# Side-chain preferences of a minibinder against a *Microvirga* DUF533 protein

The surface covered by the binder was a largely helical face of a DUF533 domain-containing protein from *Microvirga*. Alanines and larger hydrophobic side chains formed its middle, and arginines stood at either end. The binder, a helical protein of 76 residues, met this face mainly through its first and third helices. All structures and binding changes described here were computed, not observed experimentally.

Target sequence: MDPFVSALEELAEALTAGEDPEQALPDIAGEHDLPVQALRNRALRAFGPLETYKQRQAELKKERDQTARRRDPVFAGASFLAAVASLSPKLSVDERQAEIGRLAEEYDVDPAAHKEAIERLRKR

Starting binder sequence: SRQARAAAVVNSVVLEIFEEVLDDPELDLDPFEEEAYQRFAAALRRNGFGEPSMLEIAREAIRSIFKKLRAFQASQ

Predicted complex (target, then binder):
């Protein structure tokens, strides 16, 4: 069992709560009977710069939430049709069909649900 | 289903927006982007997608679309 696991978990909770790393590290290291510098080195490897941990976690959450919104069928469908509208008019019929299939997989949409829109974009 | 309703809104409104821009190379996209968002939002509300989180998704989609439309218009 890695003796640092519990200490690192407590430190992550303290940093998320906004505690000062220079205060939290000695307290947690002492509770777990670990050298403070050893815990600091492990924390830097695990979490990166401790002073900005809370801010960086909030930014990562914001990025994950944005990604989830972009997977909504409304966004995915609109993005798919924009990509189809941007296809080169020089593509052969077979090349165009293959590319539409690839785009449908990329955006996770059912191309049958957009069949009429795809056809109208082709006729331009 | 929700996915089928979403596709219907996208097919009708987003396609219409594309056609207006593609048919008019002199269209000023800056004011048209807000009009396009308002049309999309209205269609979403009529079809049961009127919650604030969905309208934010729609605005982000319109921004993304208009980035592509501006690039297309500039290449003409």
């Amino acid at each position: 069992m890695d003796p640092f696991v519990s200490a690192l978990e407590e430190l992550a909770e303290a940093l998320t709560a906004g505690e000062d790393p220079e205060q939290a590290l000695p307290d947690i290291a002492g509770e777990h009977d670990l050298p403070v510098q050893a815990l600091r080195n492990r924390a830097l490897r695990a979490f990166g710069p401790l002073e900005t941990y809370k801010q960086r976690q909030a930014e990562l959450k914001k990025e994950r939430d944005q990604t989830a919104r972009r997977r909504d069928p409304v966004f995915a469908g609109a993005s798919f049709l924009a990509a189809v509208a941007s296809l080169s008019p020089k593509l052969s019929v077979d090349e165009r069909q293959a590319e539409i299939g690839r785009l449908a997989e990329e955006y996770d949409v059912d191309p049958a649900a957009h069949k009429e829109a795809i056809e109208r974009l082709r006729k331009r | 289903s929700r996915q089928a309703r979403a596709a219907a809104v996208v097919n009708s409104v987003v396609l219409e927006i594309f056609e207006e821009v593609l048919d008019d190379p002199e269209l000023d996209l800056d004011p048209f982007e807000e009009e396009a968002y308002q049309r999309f939002a209205a269609a979403l509300r009529r079809n049961g997608f009127g919650e604030p989180s969905m309208l934010e998704i729609a605005r982000e989609a319109i921004r993304s679309i208009f980035k592509k439309l501006r690039a297309f218009q500039a290449s003409q």

Each variant was made from the current lead, initially the starting design, and compared with it. Numbered residues belong to the binder unless assigned to the target.

## 1. Positions 19 and 61

The first variant carried tyrosine in place of both Glu19 and Ala61, and its predicted binding was far weaker than that of the starting design. Glu19, in helix 1, had formed a salt bridge with target Arg120, while Ala61, in helix 3, had rested against target Phe75. No reliable complex emerged, so lost charge pairing and crowding remained only possible explanations.

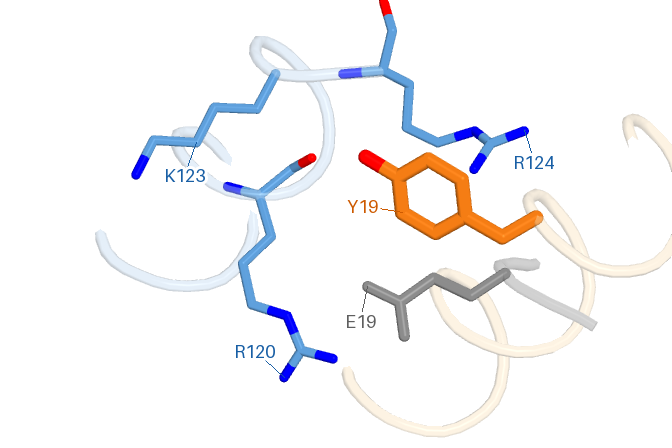
Tyrosine (orange) in place of Glu19 (gray), overlaid on the earlier design's pose, with target Arg120, Lys123 and Arg124 (blue). These views use one predicted model apiece and draw its polar contacts as dashes; a bond that most other predictions lack is treated as absent in the text.

## 2. Positions 2 and 11

Lysine in place of Arg2, with aspartate in place of Asn11, seemed to do little to predicted binding, and neither was kept. Position 2 made no lasting contact in either form. Aspartate preserved the hydrogen bond to target His114 and the packing against target His114 and Ala117. Lacking the amide donor, it lost the bond to the backbone of target Ala113 without evident cost.

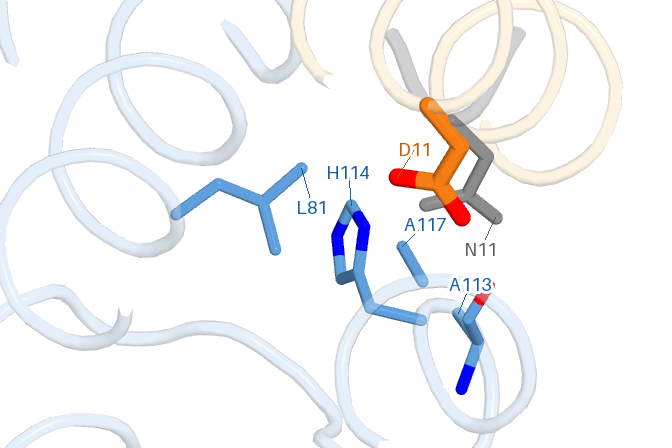
Aspartate in place of Asn11, with target Leu81, Ala113, His114 and Ala117.

## 3. Positions 6 and 19

Compared with the current lead, the binder carrying tryptophan in place of both Ala6 and Glu19 showed a large loss of predicted affinity. Ala6 had only grazed target Pro73 and Val74, and Glu19 had paired with target Arg120. The variant could not be placed with confidence. Its rings may have been too bulky, or the salt bridge may have been missed.

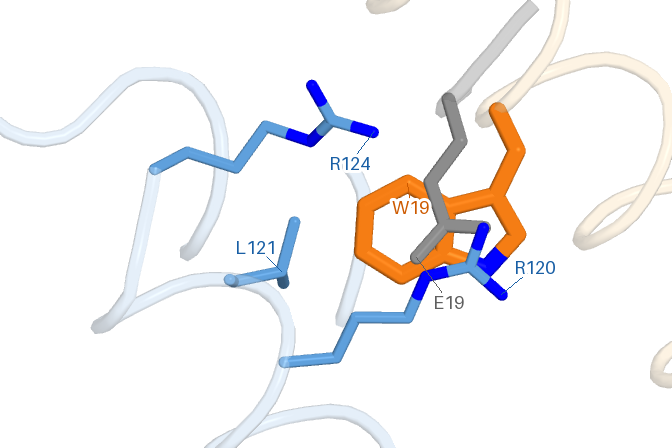
Tryptophan in place of Glu19, with target Arg120, Leu121 and Arg124.

## 4. Position 40

According to the model, leucine in place of Phe40 greatly increased binding, and this variant became the current lead. Phe40, in helix 2, had leaned on target Val74, whereas leucine merely brushed target Phe75.

The binder also shifted. Ala6 and Ala7 settled onto target Val74, Val10 moved from target Val74 and Gly77 to target Phe75, and Asn11 gave up its bond to the backbone of target Ala113. Since leucine itself contributed little contact, the smaller side chain probably helped by letting helix 1 seat more favorably.

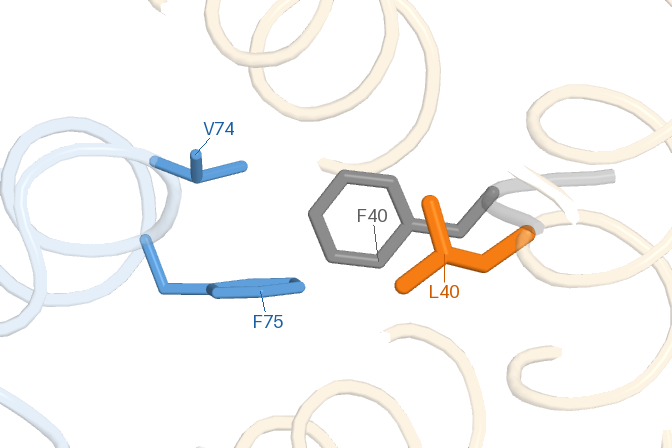
Leucine in place of Phe40, with target Val74 and Phe75.

## 5. Position 15

The variant with phenylalanine in place of Leu15 looked like a large step backward in the prediction. The ring met the same target residues, Ala117, Arg120 and Leu121. However, Phe18 lost target Ala85, and Glu19 lost the packing and salt bridge it made with target Arg124 in the current lead. The bulkier residue may have propped this part of helix 1 away from the surface.

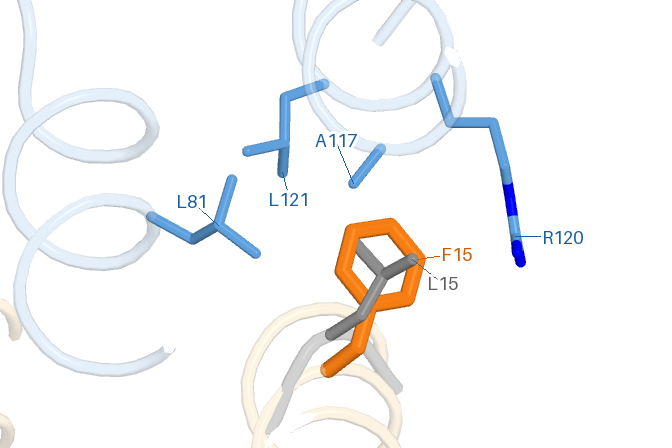
Phenylalanine in place of Leu15, with target Leu81, Ala117, Arg120 and Leu121.

## 6. Position 10

With tryptophan in place of Val10, computed binding was far weaker than that of the current lead. Valine had fitted against target Phe75, and no dependable arrangement was found for the variant. An indole was plausibly too large for the space between helix 1 and the target.

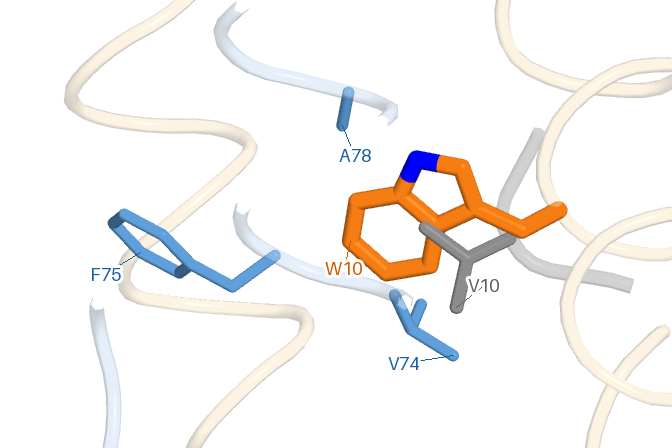
Tryptophan in place of Val10, with target Val74, Phe75 and Ala78.

## 7. Positions 3 and 6

Leucine in place of both Gln3 and Ala6 seemed to hurt predicted binding severely. Position 3 moved from target Pro73 to target Val74, which Leu6 and now Val10 also touched. Further packing appeared along helix 1, but Asn11 lost its hydrogen bond to the backbone of target Ala78, and Met54 left target Val74. Extra bulk around this target loop may have disturbed the fit.

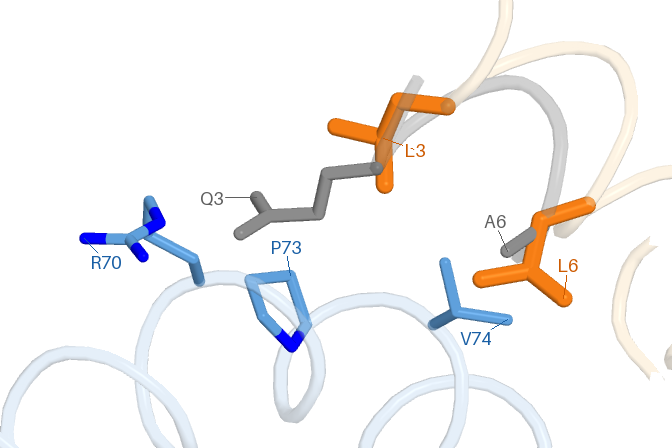
Leucine in place of Gln3 and Ala6, with target Arg70, Pro73 and Val74.

## 8. Positions 6 and 15

The binder carrying leucine in place of Ala6 and phenylalanine in place of Leu15 showed a steep fall in modelled affinity. Both positions kept their partners, and Lys68 gained a backbone hydrogen bond with target Ser86. Yet Gln3, Asn11 and Glu19 lost contacts with target Pro73, Ala78 and Arg124, respectively. Because Phe15 had been damaging alone, the effect of Leu6 remained unresolved.

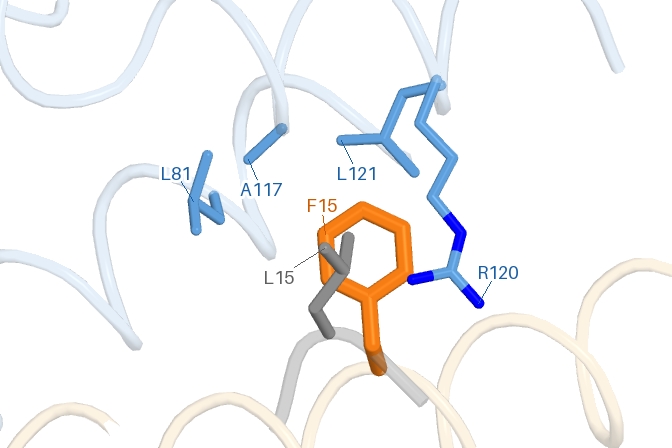
Phenylalanine in place of Leu15, beside target Leu81, Ala117, Arg120 and Leu121.

## 9. Position 60

In the model, serine in place of Glu60 left binding essentially unaffected, and it was not retained. In the current lead this helix 3 glutamate touched target Arg69 without a salt bridge, and serine preserved the contact. The negative charge therefore appeared dispensable in this setting.

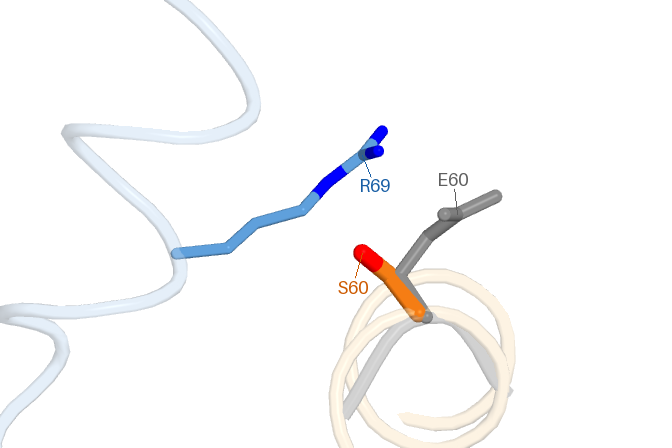
Serine in place of Glu60, with target Arg69.

## 10. Positions 22 and 72

Isoleucine in place of Leu22, with valine in place of Phe72, looked like a major setback for predicted binding. Position 22 kept target Arg124 but lost target Ala85, and position 72 kept target Ser86 but lost target Pro89. Asp23 also stopped packing against target Arg124. The β-branched replacements probably lacked the necessary reach, although their effects could not be separated.

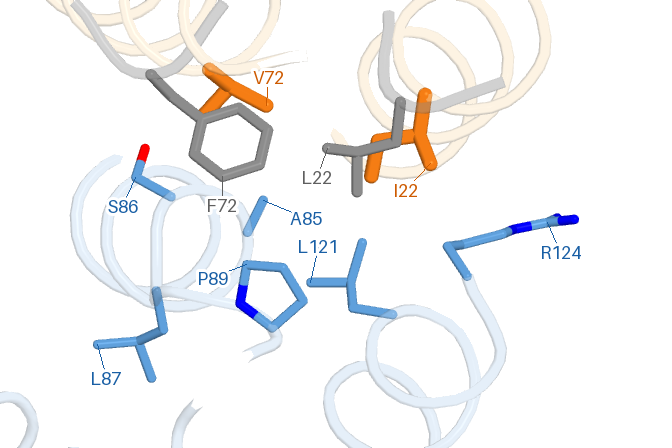
Isoleucine in place of Leu22 and valine in place of Phe72, with target Ala85, Ser86, Pro89 and Arg124.

## 11. Positions 10 and 60

This variant combined glutamate in place of Val10 with lysine in place of Glu60, and its expected binding was far weaker than that of the current lead. The model gave no trustworthy complex. Judging from the earlier contacts, a carboxylate would have faced hydrophobic target Phe75 and a positive charge would have approached target Arg69, either of which could have been costly.

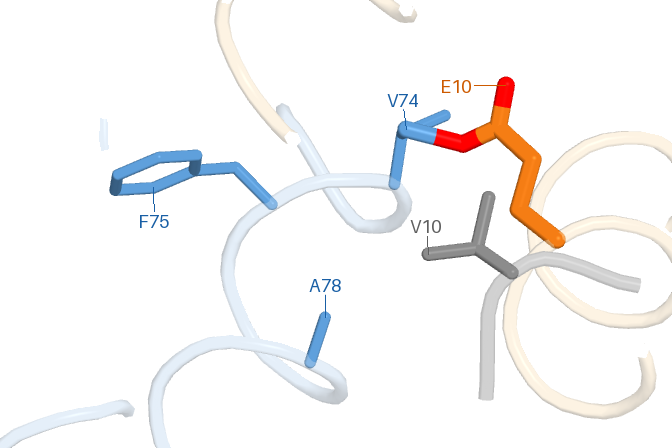
Glutamate in place of Val10, with target Val74, Phe75 and Ala78.

## 12. Positions 23 and 72

Glutamine in place of both Asp23 and Phe72 seemed to hurt computed binding. Asp23 had formed a salt bridge with target Arg124, whereas its neutral replacement found no stable partner. Gln72 retained target Ser86 but not target Pro89, and Lys68 lost target Ala82. The missing charge pair was a plausible cause, as was the reduced packing of helix 3.

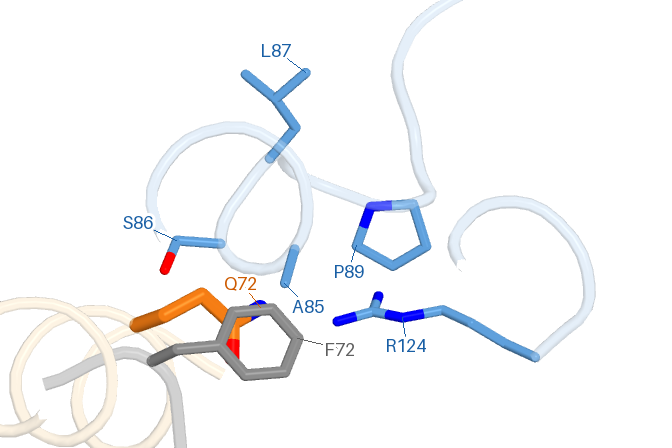
Glutamine in place of Phe72, with target Ala85, Ser86, Leu87 and Pro89.

## 13. Positions 18 and 68

The binder carrying leucine in place of Phe18 and arginine in place of Lys68 showed a gain in predicted affinity. It became the current lead, with both changes joining Leu40.

Leu18 kept target Leu81, Ala82 and Ala85 and added target Leu121. Lys68 had lain against target Ala82 and Ala83, close to the like charge of target Arg70. Arginine instead lay along target Ala83 and Ser86 and hydrogen-bonded to target Tyr107. Better aliphatic packing, the new bond or reduced repulsion could each have contributed, but neither change was tested alone.

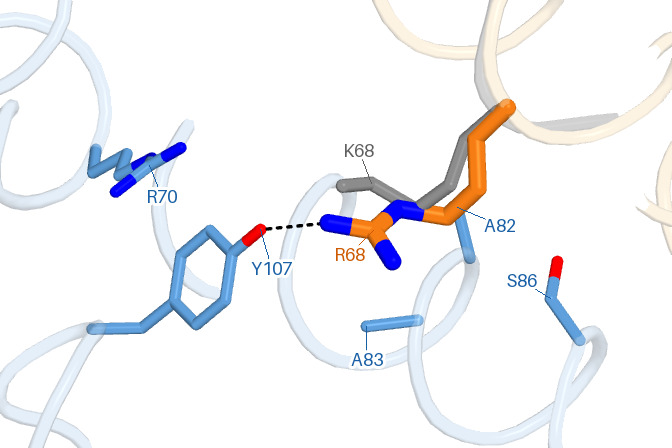
Arginine in place of Lys68, with target Arg70, Ala82, Ala83, Ser86 and Tyr107.

## 14. Positions 3 and 15

According to the model, isoleucine in place of Gln3 and glutamine in place of Leu15 left binding about the same, and neither was kept. Ile3 still touched target Pro73. Gln15 lost target Arg120 but stayed against target Ala117 and Leu121, adding a hydrogen bond to the alanine's backbone. That bond may have compensated for introducing a polar side chain of roughly leucine's size.

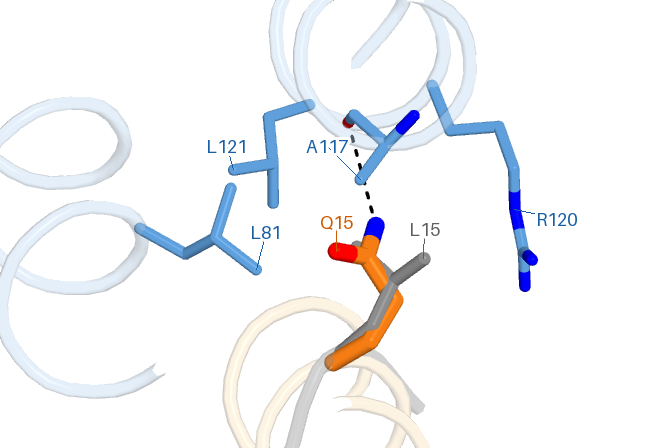
Glutamine in place of Leu15, with target Leu81, Ala117, Arg120 and Leu121.

## 15. Position 72

Arginine in place of Phe72 looked like an even trade in the prediction and was not carried forward. In the current lead, phenylalanine contacted only target Ser86, and arginine did likewise. Its long side chain presumably supplied similar packing, suggesting that an aromatic ring was not required.

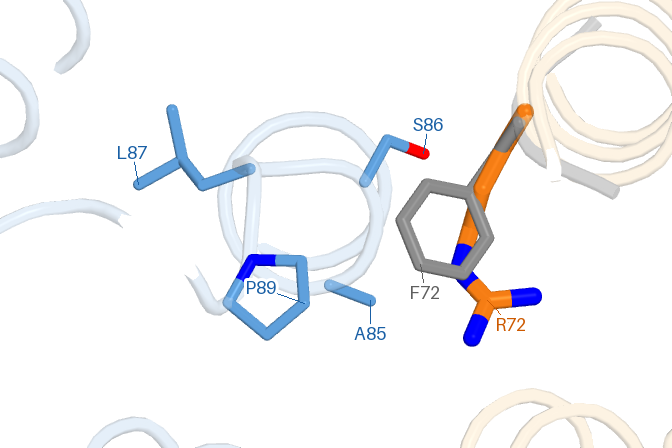
Arginine in place of Phe72, with target Ala85, Ser86, Leu87 and Pro89.

## 16. Positions 11 and 57

With serine in place of Asn11 and arginine in place of Ile57, modelled binding was far weaker than that of the current lead. Asn11 had touched target Gly77 and bonded to the backbone of target Ala78, while Ile57 had rested on target Phe75. The variant's placement was uncertain. Serine may have been too short for the bond, or arginine too polar for the hydrophobic cluster.

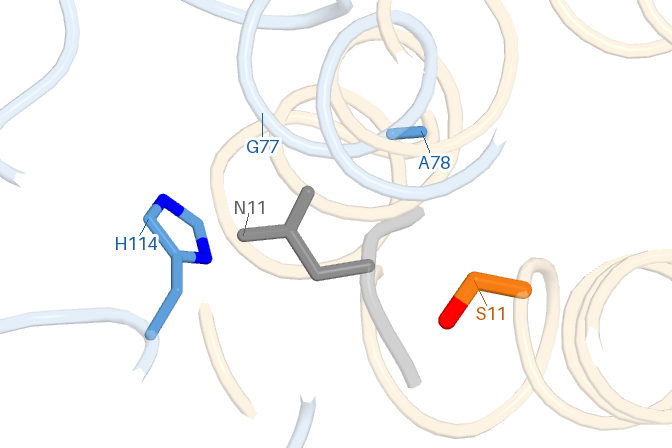
Serine in place of Asn11, overlaid on the earlier design's pose, with target Gly77, Ala78 and His114.

## 17. Positions 19 and 22

Arginine in place of Glu19, with glutamate in place of Leu22, seemed to damage predicted binding badly. Position 19 exchanged its salt bridge with target Arg120 for a hydrogen bond to that residue's backbone, and position 22 lost target Ala85 and Arg124. Farther away, Ile57 gained target Asp72, while Glu60 lost the salt bridge it made with target Arg69 in the current lead. Charge repulsion and lost hydrophobic packing were both credible causes.

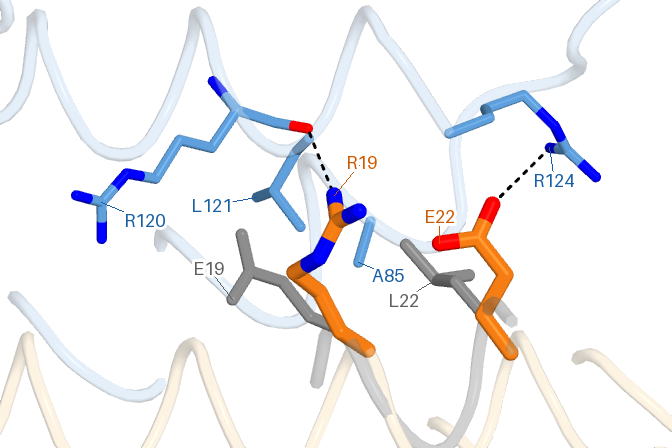
Arginine in place of Glu19 and glutamate in place of Leu22, with target Ala85, Arg120, Leu121 and Arg124.

## 18. Positions 10 and 15

Relative to the current lead, the binder carrying leucine in place of Val10 and glutamate in place of Leu15 showed a large loss of computed affinity. Leu10 met target Ala78 instead of target Phe75, from which Met54 and Ala58 also parted. Glu15 gained a salt bridge with target Arg120 but lost target Leu121. The new charge pair apparently could not repay the disrupted packing.

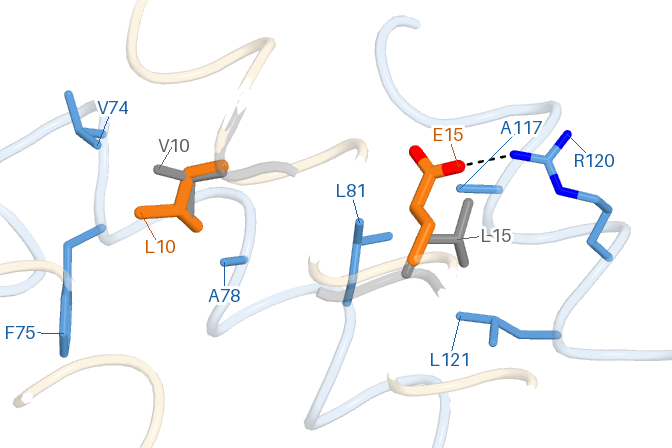
Leucine in place of Val10 and glutamate in place of Leu15, with target Phe75, Ala78, Ala117, Arg120 and Leu121.

## 19. Position 25

In the model, tryptophan in place of Pro25 left binding much as it was, and the change was not kept. Neither residue made a persistent target contact from this loop, which probably explained the indifference to so large a side chain.

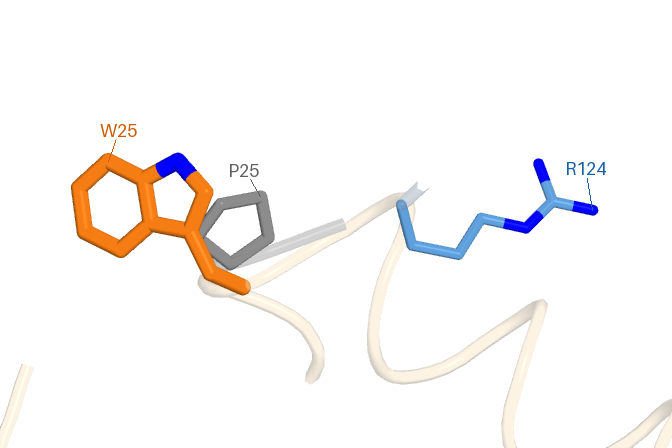
Tryptophan in place of Pro25, with target Arg124.

## The preferred design and its interface

The best design overall was variant 13, with leucine in place of both Phe18 and Phe40 and arginine in place of Lys68. It was predicted to bind far better than the starting design, and its interface was modelled with confidence.

Final binder sequence: SRQARAAAVVNSVVLEILEEVLDDPELDLDPFEEEAYQRLAAALRRNGFGEPSMLEIAREAIRSIFKRLRAFQASQ

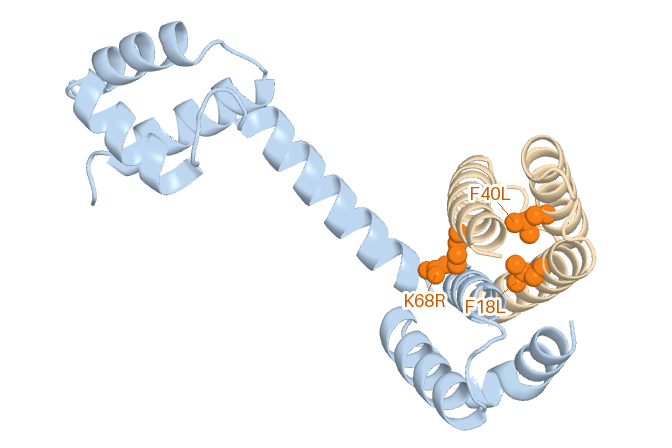
The final complex, with the target in pale blue, the binder in pale orange and side chains differing from the start as orange spheres.

The predictions favored compact hydrophobic residues across the middle of the site. Val10, Met54, Ile57, Ala58 and Ala61 surrounded target Phe75, while Ala6 and Ala7 covered target Val74 once position 40 held leucine. Val14 and Ile65 met target Ala78, and leucines at 15, 18 and 22 spanned the patch formed by target Leu81, Ala82, Ala85, Ala117 and Leu121.

The favored polar residues had specific partners. Asn11 bonded to the backbone of target Ala78, Arg68 reached target Tyr107, and the acidic Glu19 and Asp23 faced target Arg120 and Arg124, although the support for each came from paired changes. Serine at 60, arginine at 72 and tryptophan at 25 were tolerated, as was glutamine at 15 alongside isoleucine at 3.

The predictions argued most directly against aromatic bulk at positions 10, 15 and 40. Less directly, they argued against enlarging Ala6 or Ala61, placing charge at 10, 15, 22 or 57, removing the acids at 19 and 23, or shortening the reach of 22 and 72. Overall, they favored modestly sized side chains that let both contacting helices lie close against the target.